A hydrophobic face and its charged rim: notes on one designed minibinder

The binder in these notes covers a largely hydrophobic face of its target, formed by the N-terminal segment, the helix that follows it and the long C-terminal helix. Methionine, phenylalanine, leucine and tryptophan side chains make up most of this face, and charged residues sit around its edge. The target is an HTH hxlR-type domain-containing protein from an unclassified Haladaptatus; the HxlR family consists of DNA-binding transcription regulators. The binder is a helical minibinder of 87 residues. Every structure and every outcome described here was computed, not measured, and whether any of these designs really binds is unknown.

Target sequence: MFDFFGKSHMMMLGGMFAKSQSPWRFNEIRDETELSQTTLSTRLTELVEENLIVRRSYDEIPPRVEYEATQKLRNFGPIFKDLLAWWQEID
Starting binder: SRAELRRTLELLLIVFKGFSMYAEEYEYVKRLLRALENASDEEEREIEREVRDIVRDLLFDFMGFPDDETEEERRRRRERRRRRRNQ

Predicted complex (target, then binder):
């Protein structure tokens, strides 16, 4: 049950990144999802480790850090489209 | 059809393999796919019901759909049922 809830957050974030054409900053993600700072940091680390998003740090003052979907994550889009089509066809 | 159900199970394997936190779901879907290979028609319907629930939960989490159906989803399901009855 708690594992399912944690997986739901990961899948929600995955969907958000896969649908976005532009990168996200940490605070933008936190505002959009209403996750705590600790929870969001953990989930983003997990997504980076899974190669589903990439973290980019830009040499600016102050440093800009952004997160963006990888091609691996974007490749799931057509699969989810096919799953949706199948699910909508059955009773 | 059985072929469509098999393809759907294969797509689920790709997704769950791609998200390693779904290792248990990956193994479960592998078992369903093996069971489908020689399933009776009744067993196939049971597998399809299970797969429907798995796909629903995955889509709702990924796409942001609520646990309850939207009005548009309800309308589309009604249309599919009509088409199937007319076949």
């Amino acid at each position: 049950m708690f594992d399912f809830f944690g997986k739901s957050h990961m899948m929600m974030l995955g969907g958000m990144f896969a649908k976005s054409q532009s990168p996200w900053r940490f605070n933008e993600i936190r505002d959009e999802t209403e996750l705590s700072q600790t929870t969001l940091s953990t989930r983003l680390t997990e997504l980076v480790e899974e190669n589903l998003i990439v973290r980019r740090s830009y040499d600016e003052i102050p440093p800009r850090v952004e997160y963006e979907a990888t091609q691996k994550l974007r490749n799931f889009g057509p699969i989810f489209k096919d799953l949706l089509a199948w699910w909508q066809e059955i009773d | 059809s059985r072929a469509e159900l098999r393809r759907t199970l294969e797509l689920l394997l790709i997704v769950f393999k791609g998200f390693s936190m779904y290792a248990e779901e990956y193994e479960y879907v592998k078992r369903l796919l093996r069971a489908l290979e020689n399933a009776s028609d009744e067993e196939e319907r049971e597998i399809e019901r299970e797969v429907r629930d798995i796909v629903r939960d995955l889509l709702f989490d990924f796409m942001g759909f609520p646990d309850d159906e939207t009005e548009e989803e309800r309308r589309r399901r009604r249309e599919r049922r009509r088409r199937r009855r007319n076949q």

In the starting model, the binder's first and third helices did most of the work. Binder L5, L11, V51, V55 and L59 lay against the target's I79, L83, L84, W86 and W87, while binder F19, L58 and F62 met the target's M11, F76 and F80. Binder R7 paired with the target's D82 at the rim. Each mutant below was compared with the parent sequence, meaning the best design up to that point.

The first mutant carried three replacements, R7K, S20D and L59M. In the parent sequence, R7 formed a salt bridge with the target's D82, S20 hydrogen-bonded to the target's E50 through both backbone and side chain, and L59 packed against the target's F80, L83, L84 and W87. The mutant was less likely to bind, by the model, so the parent sequence stayed. K7 kept only a slight contact with D82, D20 had no lasting contact, and M59 kept F80 and L84. The pose moved, and binder T8 lost its hydrogen bond to the target's W86. Like charges repel, so D20 probably sat poorly near E50, but three replacements came together and the blame cannot be divided.

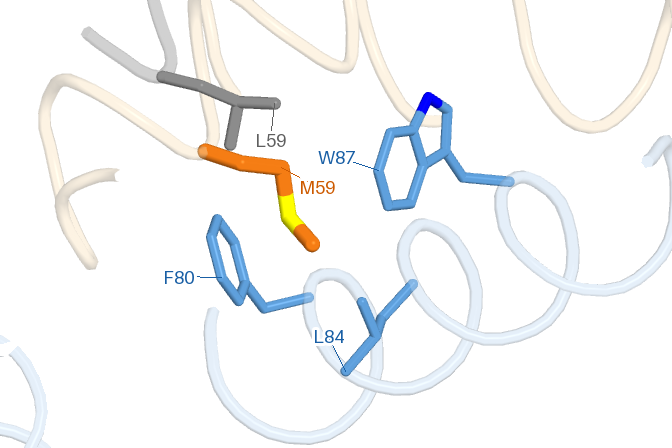
L59M, with the old binder laid onto the new pose: old side chain gray, new one orange, and the target's F80, L84 and W87 blue. Each close-up shows one of several predicted models, with close polar atoms joined by dashes; a bond that most other predictions lack is treated as absent in the text.

The next mutant combined L11K, Y22E and E48I. L11 had packed on the target's I79 and L83, Y22 on the target's K7 and M11 with a side-chain hydrogen bond to the backbone of K7, and E48 on the target's W86. The mutant was far inferior by the score, and the parent sequence was kept. The model gave no trustworthy placement, so new contacts cannot be described. A charged lysine facing I79 and L83 is a plausible part of the trouble, though not an isolated one.

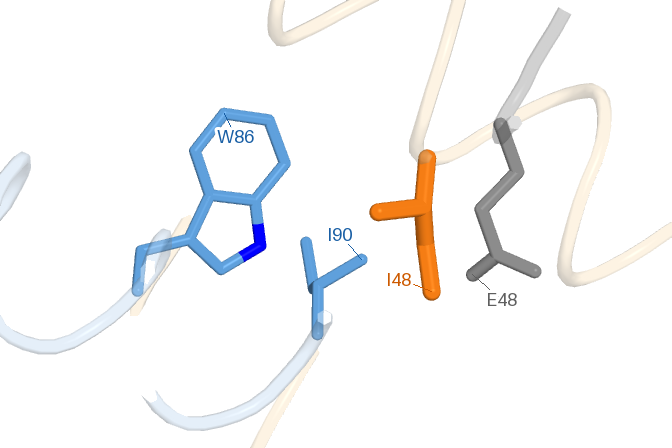
E48I, shown with the target's W86 and I90.

Then came L12Y with V55F. L12 had touched the target's L83, and V55 had packed against the target's L83, W86 and W87. This pair was predicted to destabilize the complex strongly, and it was not carried forward. Again the model settled on no reliable pose. Both new side chains are larger than the old ones, so crowding is a reasonable guess, but no contacts are available to test it.

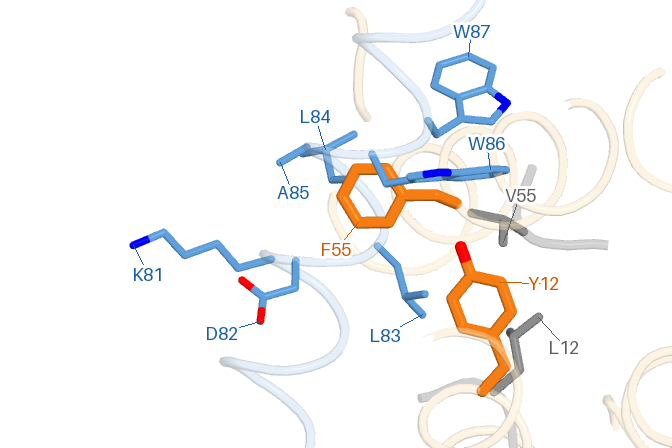
V55F and L12Y, with the mutant laid onto the earlier design's pose, near the target's K81, D82, L83, L84, A85, W86 and W87.

A single replacement followed, G18T, near the end of the first helix. G18 had offered a backbone hydrogen bond to the target's K72. By the score, the mutant was level with the parent sequence, which therefore stayed in place. T18 packed on the target's F76 instead, and the hydrogen bond to K72 was gone. One contact gained for one lost may explain the even result.

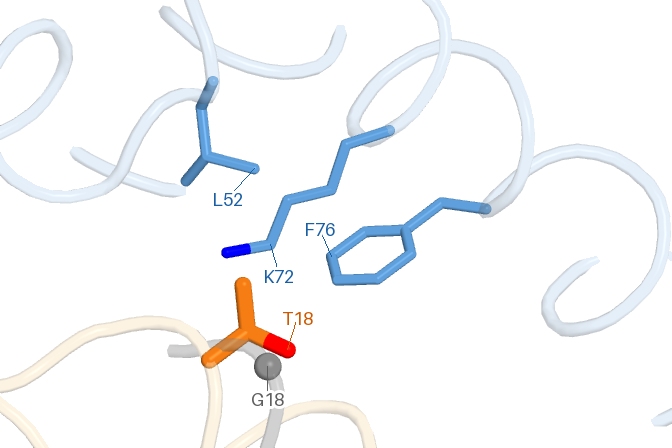
G18T, with the target's L52, K72 and F76.

L59M was next tried alone. L59 still packed on the target's F80, L83, L84 and W87. The mutant probably underperformed in silico, though with some doubt, and the parent sequence was retained. The pose shifted, and M59 held on to L84 only. Leucine and methionine are both hydrophobic, so the likelier cause is the difference in shape and the contacts that went with it.

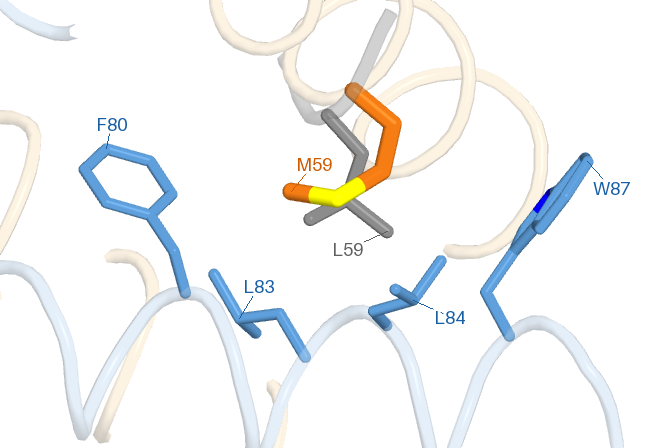
L59M, with the target's F80, L83, L84 and W87.

T8V and F62Y were then made together. T8 had packed on the target's W86 and hydrogen-bonded to it; F62 had packed on the target's M11, G14, G15 and F80. The mutant was superior by the score and became the new parent sequence. V8 kept its packing on W86 without the hydrogen bond. Y62 stayed on M11, G15 and F80, and its backbone gained a hydrogen bond to the target's K19. Nonpolar valine should suit the side of a tryptophan, but the gain belongs to the pair, not to either replacement.

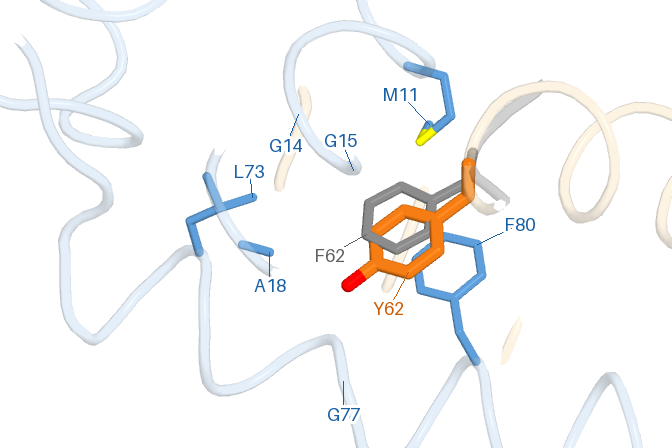
F62Y, with the target's M11, G14, G15, A18, L73, G77 and F80.

Another triple was V15P, E25D and E50Q. V15 packed on the target's F80, E25 had only slight contact with the target's F2 and F4, and E50 only slight contact with the target's M1. The mutant was expected to reduce affinity, and the parent sequence held. P15 still reached F80, while D25 and Q50 had no lasting contacts. Binder L59 gained F80 and binder D61 gained the target's S8, but binder L5 came away from W86. Proline tends to disrupt helices, which makes V15P a suspect, though not a proven one.

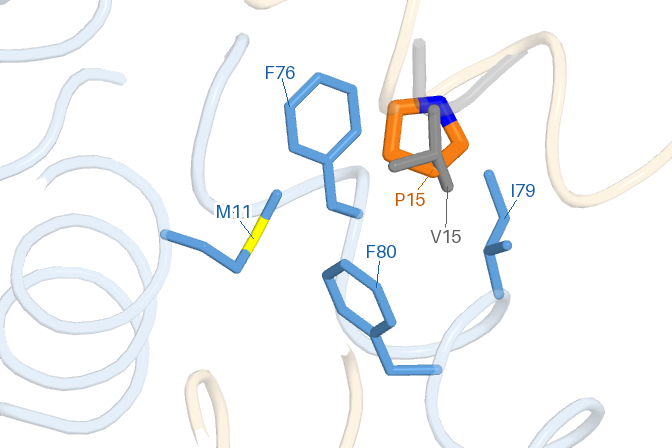
V15P, with the target's M11, F76, I79 and F80.

L11I was a small change on paper. L11 packed on the target's I79 and L83. The mutant was nonetheless less likely to bind, by the model, and was set aside. I11 kept L83 but lost I79. Nearby, L5 lost W86, R7 lost its salt bridge with D82, and I14 lost I79. The two side chains are equally nonpolar, so shape is the likely reason.

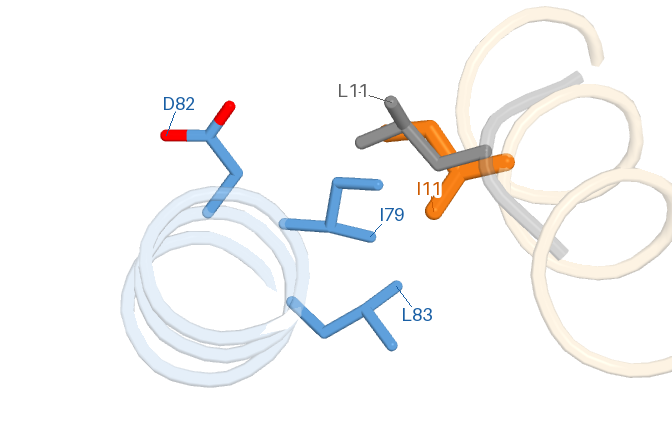
L11I, with the target's I79, D82 and L83.

The mutant with F19Y, E25K and R82Q altered three separate places. F19 packed on the target's M11, L52 and F76, E25 lay lightly near the target's F2 and F4, and R82 formed a salt bridge with the target's D3. Together the replacements were predicted to destabilize the complex, and the parent sequence was unchanged. Y19 kept all three of its partners, and K25 packed on F4. Q82, which has no charge to pair with D3, made no lasting contact. Binder R77 and R81 gained salt bridges with the target's E32, while Y62 lost M11. Which replacement did the harm remains open.

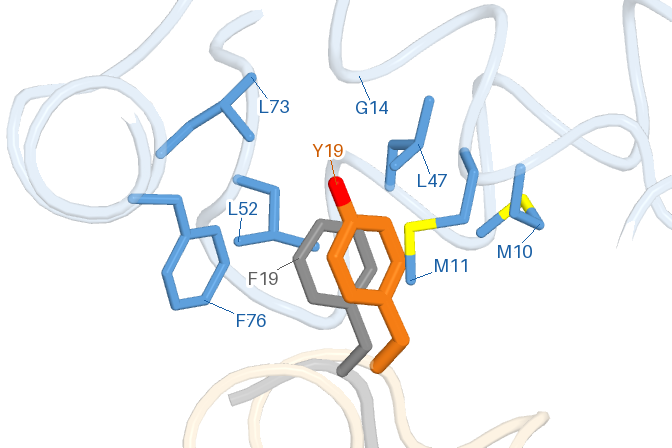
F19Y, with the target's M10, M11, G14, L47, L52, L73 and F76.

Y62W was tested alone. Y62 packed on the target's M11, G15 and F80, with its backbone hydrogen-bonded to K19. The mutant fell far below the parent sequence by the score and was dropped. W62 packed on the target's M10, M11, L52 and F80 and made a backbone-to-backbone hydrogen bond with M11, but the pose shifted. V15 gained I79, G18 a backbone hydrogen bond to K72, and R52 one to W87; L5 lost W86, F19 lost M11, and M21 lost M10. The extra bulk of tryptophan may have forced the shift.

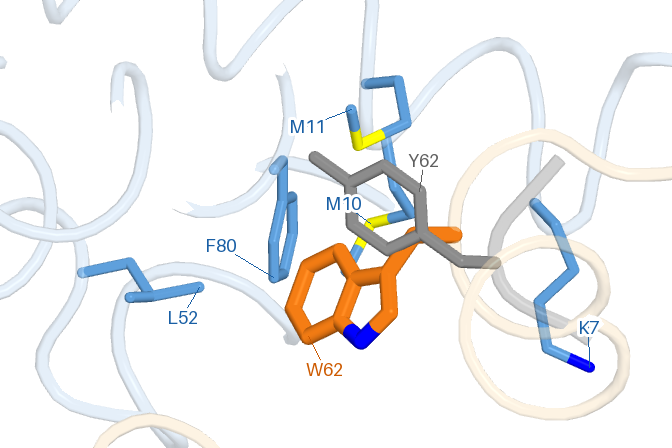
Y62W, with the old binder laid onto the new pose, near the target's K7, M10, M11, L52 and F80.

R52Y came with L59M. R52 packed on the target's W86, and its side chain hydrogen-bonded to the backbone of W87; L59 packed on the target's L83, L84 and W87. The pair was expected to reduce affinity, and the parent sequence remained. Y52 packed on W86, W87 and I90, and M59 on F80, L83 and L84. The pose moved, binder D67 gained a salt bridge with the target's K19, L5 lost W86, and M63 lost its backbone hydrogen bond to K19. With contacts both gained and lost, the list does not clearly explain the result.

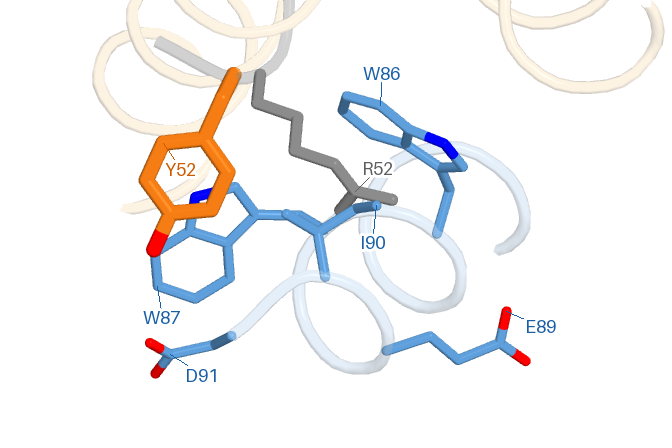
R52Y, with the target's W86, W87, E89, I90 and D91.

L58F enlarged a side chain that packed on the target's M11. This mutant underperformed in silico and was not kept. F58 touched M11, F80 and L83, and D61 packed on the target's H9 and formed side-chain hydrogen bonds to the backbones of H9 and M11. Against that, L5 lost W86, R52 lost its hydrogen bond to the backbone of W87, and L59 lost L83. The larger ring probably gained contact locally at its neighbours' expense.

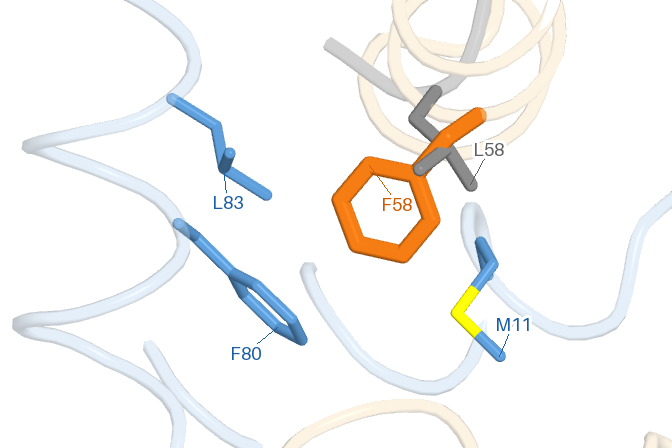
L58F, with the target's M11, F80 and L83.

S20G removed a side chain from the loop after the first helix. S20 had hydrogen-bonded to the target's E50. The mutant was predicted to stabilize the complex and became the new parent sequence. G20 had only slight contact with E50, but G18 regained a backbone hydrogen bond to K72, F19 packed on the target's L73, and E25 formed a salt bridge with the target's K7. Glycine is the most flexible residue, which may have let its neighbours settle.

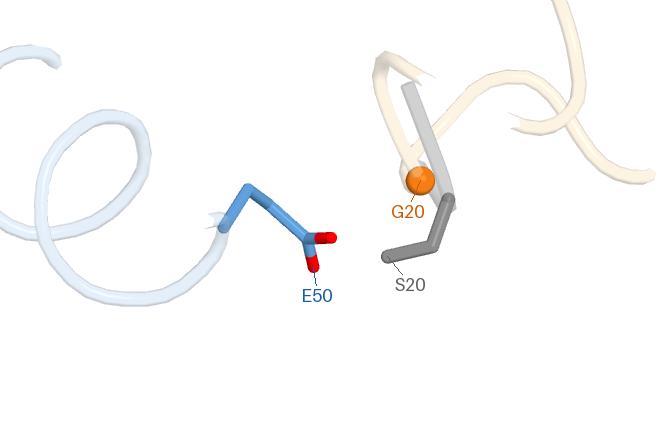
S20G, with the target's E50.

E25V was then made alone. E25 now packed on the target's F4 and paired with K7. The model saw about the same chance of binding, so the parent sequence stayed. V25 packed on the target's F2 and F5 instead. The pose shifted, Y22 gained M10, E48 lost W86, and F65 lost L84. Hydrophobic contact seems to have roughly paid for the lost salt bridge.

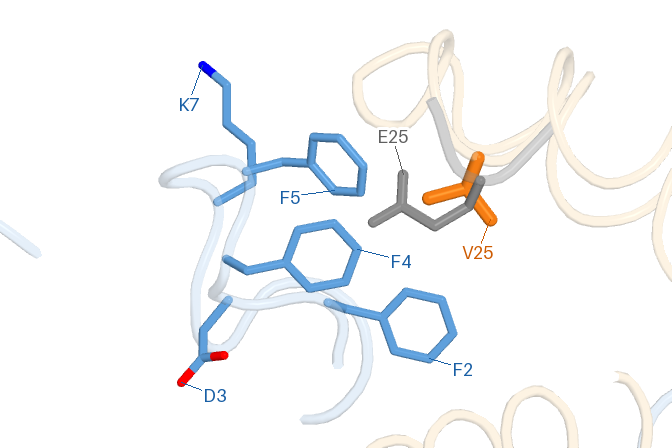
E25V, with the target's F2, D3, F4, F5 and K7.

F19M, Y62W and E73D followed as a group. F19 packed on the target's M11, L52, L73 and F76, Y62 on the target's M11, G14, G15 and F80, and E73 on nothing lasting. The score could not separate this mutant from the parent sequence, which was kept. M19 lost only L73. W62 spread over M11, G14, G15, A18, L73, F76 and F80, with a backbone hydrogen bond to K19, and D73 still touched nothing lasting. The pose shifted, E25 lost K7, and M63 lost both F80 and its backbone hydrogen bond to K19. Tryptophan at 62 did much better here than alone, but the sequence around it had changed, so the reason is unclear.

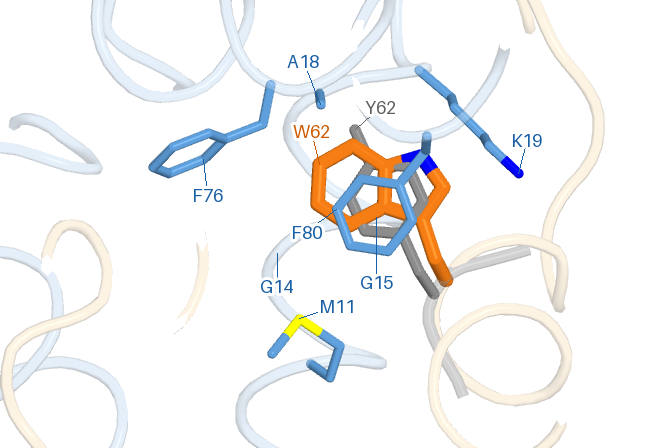
Y62W, with the target's M11, G14, G15, A18, K19, F76 and F80.

Y22D, E25V and D61L were combined next. Y22 packed on the target's M11, E25 packed on F4 and paired with K7, and D61 packed on M11. The mutant outperformed the parent sequence in silico and took its place. D22 formed a salt bridge with K7, V25 packed on F2, F4 and F5, and L61 packed on F4, S8 and M11. In the shifted pose, F19 gained F80, E24 gained F5, and R52 gained a backbone hydrogen bond to W87; I14 lost I79, G18 lost K72, and M21 lost M10. The likely reason is that an acid now met the lysine while nonpolar side chains met the phenylalanines. E25V alone had changed nothing measurable in the score, so the gain needed at least one of its companions.

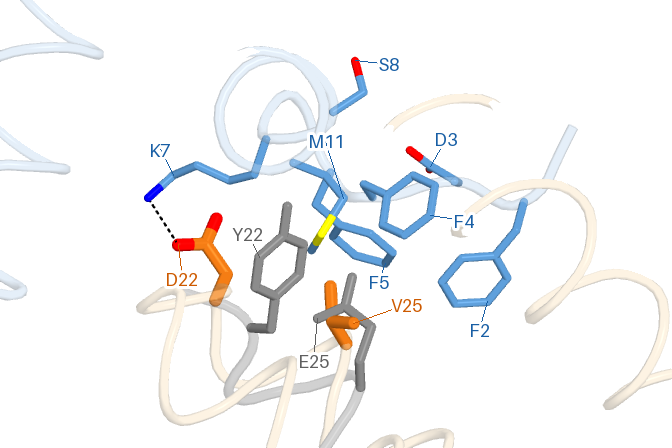
E25V and Y22D, with the target's F2, D3, F4, F5, K7, S8 and M11.

R56W and L61R were paired. R56 packed on the target's W87, and L61 on the target's F4, S8 and M11. The mutant was inferior by the score, and the parent sequence stood. W56 still packed on W87, but R61 touched only F5. I54 exchanged F2 for F4, L59 gained F80, E24 lost F5, and D57 lost its side-chain hydrogen bond to the backbone of F2. A charged arginine probably suited this nonpolar patch less well than leucine.

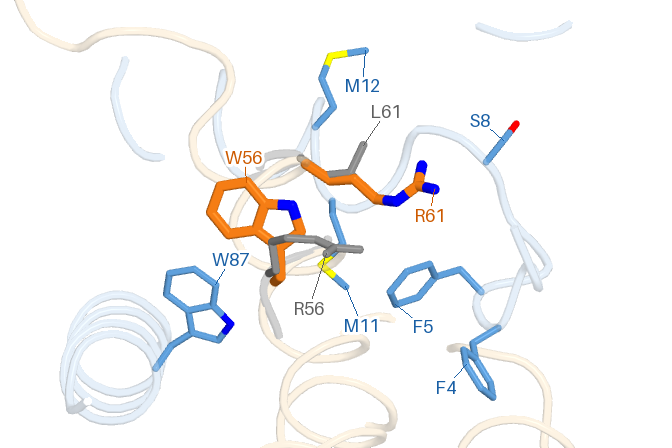
L61R and R56W, with the target's F4, F5, S8, M11, M12 and W87.

Y62A was made with R85F. Y62 packed on the target's M11, G14, G15 and F80, with its backbone hydrogen-bonded to K19, and R85 formed a salt bridge with the target's E34. The mutant was predicted to destabilize the complex, and the parent sequence was kept. A62 reached only F80, and F85 packed on the target's E32 and T33. The pose shifted; F16 gained M11, while F19 lost F80, E24 lost F5, and V25 lost F2. Alanine is probably too small to fill the space tyrosine had occupied, though the lost salt bridge may also have counted.

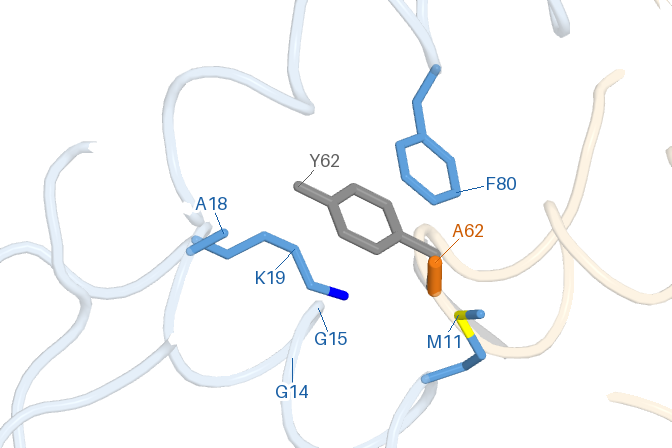
Y62A, with the target's M11, G14, G15, A18, K19 and F80.

The best design overall was therefore the mutant that introduced Y22D, E25V and D61L, on top of T8V, F62Y and S20G. By the score it was far superior to the starting binder.

Final binder: SRAELRRVLELLLIVFKGFGMDAEVYEYVKRLLRALENASDEEEREIEREVRDIVRDLLFLYMGFPDDETEEERRRRRERRRRRRNQ

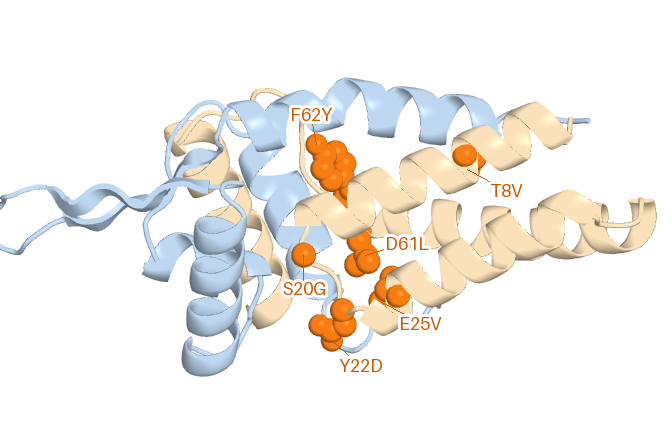
The whole final complex, target pale blue and binder pale orange, with the side chains that differ from the start as orange spheres.

What, then, does this target want from a binder? The predictions favor nonpolar side chains of the right shape along the first and third helices. Binder L5, V8, V51 and V55 serve the target's W86, and L11 serves I79 and L83. Leucine was best at 11: isoleucine alone was worse, and lysine belonged to a group that failed badly. Leucine was also favored at 58 over phenylalanine, and at 59 over methionine, with some doubt in the one isolated test.

Position 62 faces the target's M11, G14, G15 and F80 and appears to want a tyrosine. Tryptophan alone was much worse in one background, though tolerated with other replacements in a later one, and alanine was part of a losing pair. Near the target's N-terminal phenylalanines, valine at 25 and leucine at 61 fit the best design, with aspartate at 22 facing K7. These three won together, so their separate shares are unknown. Glycine at 20 has firmer support, since it improved the prediction alone.

Around the rim, charge should be matched: R7 with the target's D82, and R74, R77, R81 and R85 with the target's E28, E32 and E34. The predictions advise against placing charge on the hydrophobic face, adding bulk where the packing is already close, and, more tentatively, putting proline inside a contacting helix. More contacts at one residue did not guarantee a better design; what happened to its neighbours mattered too.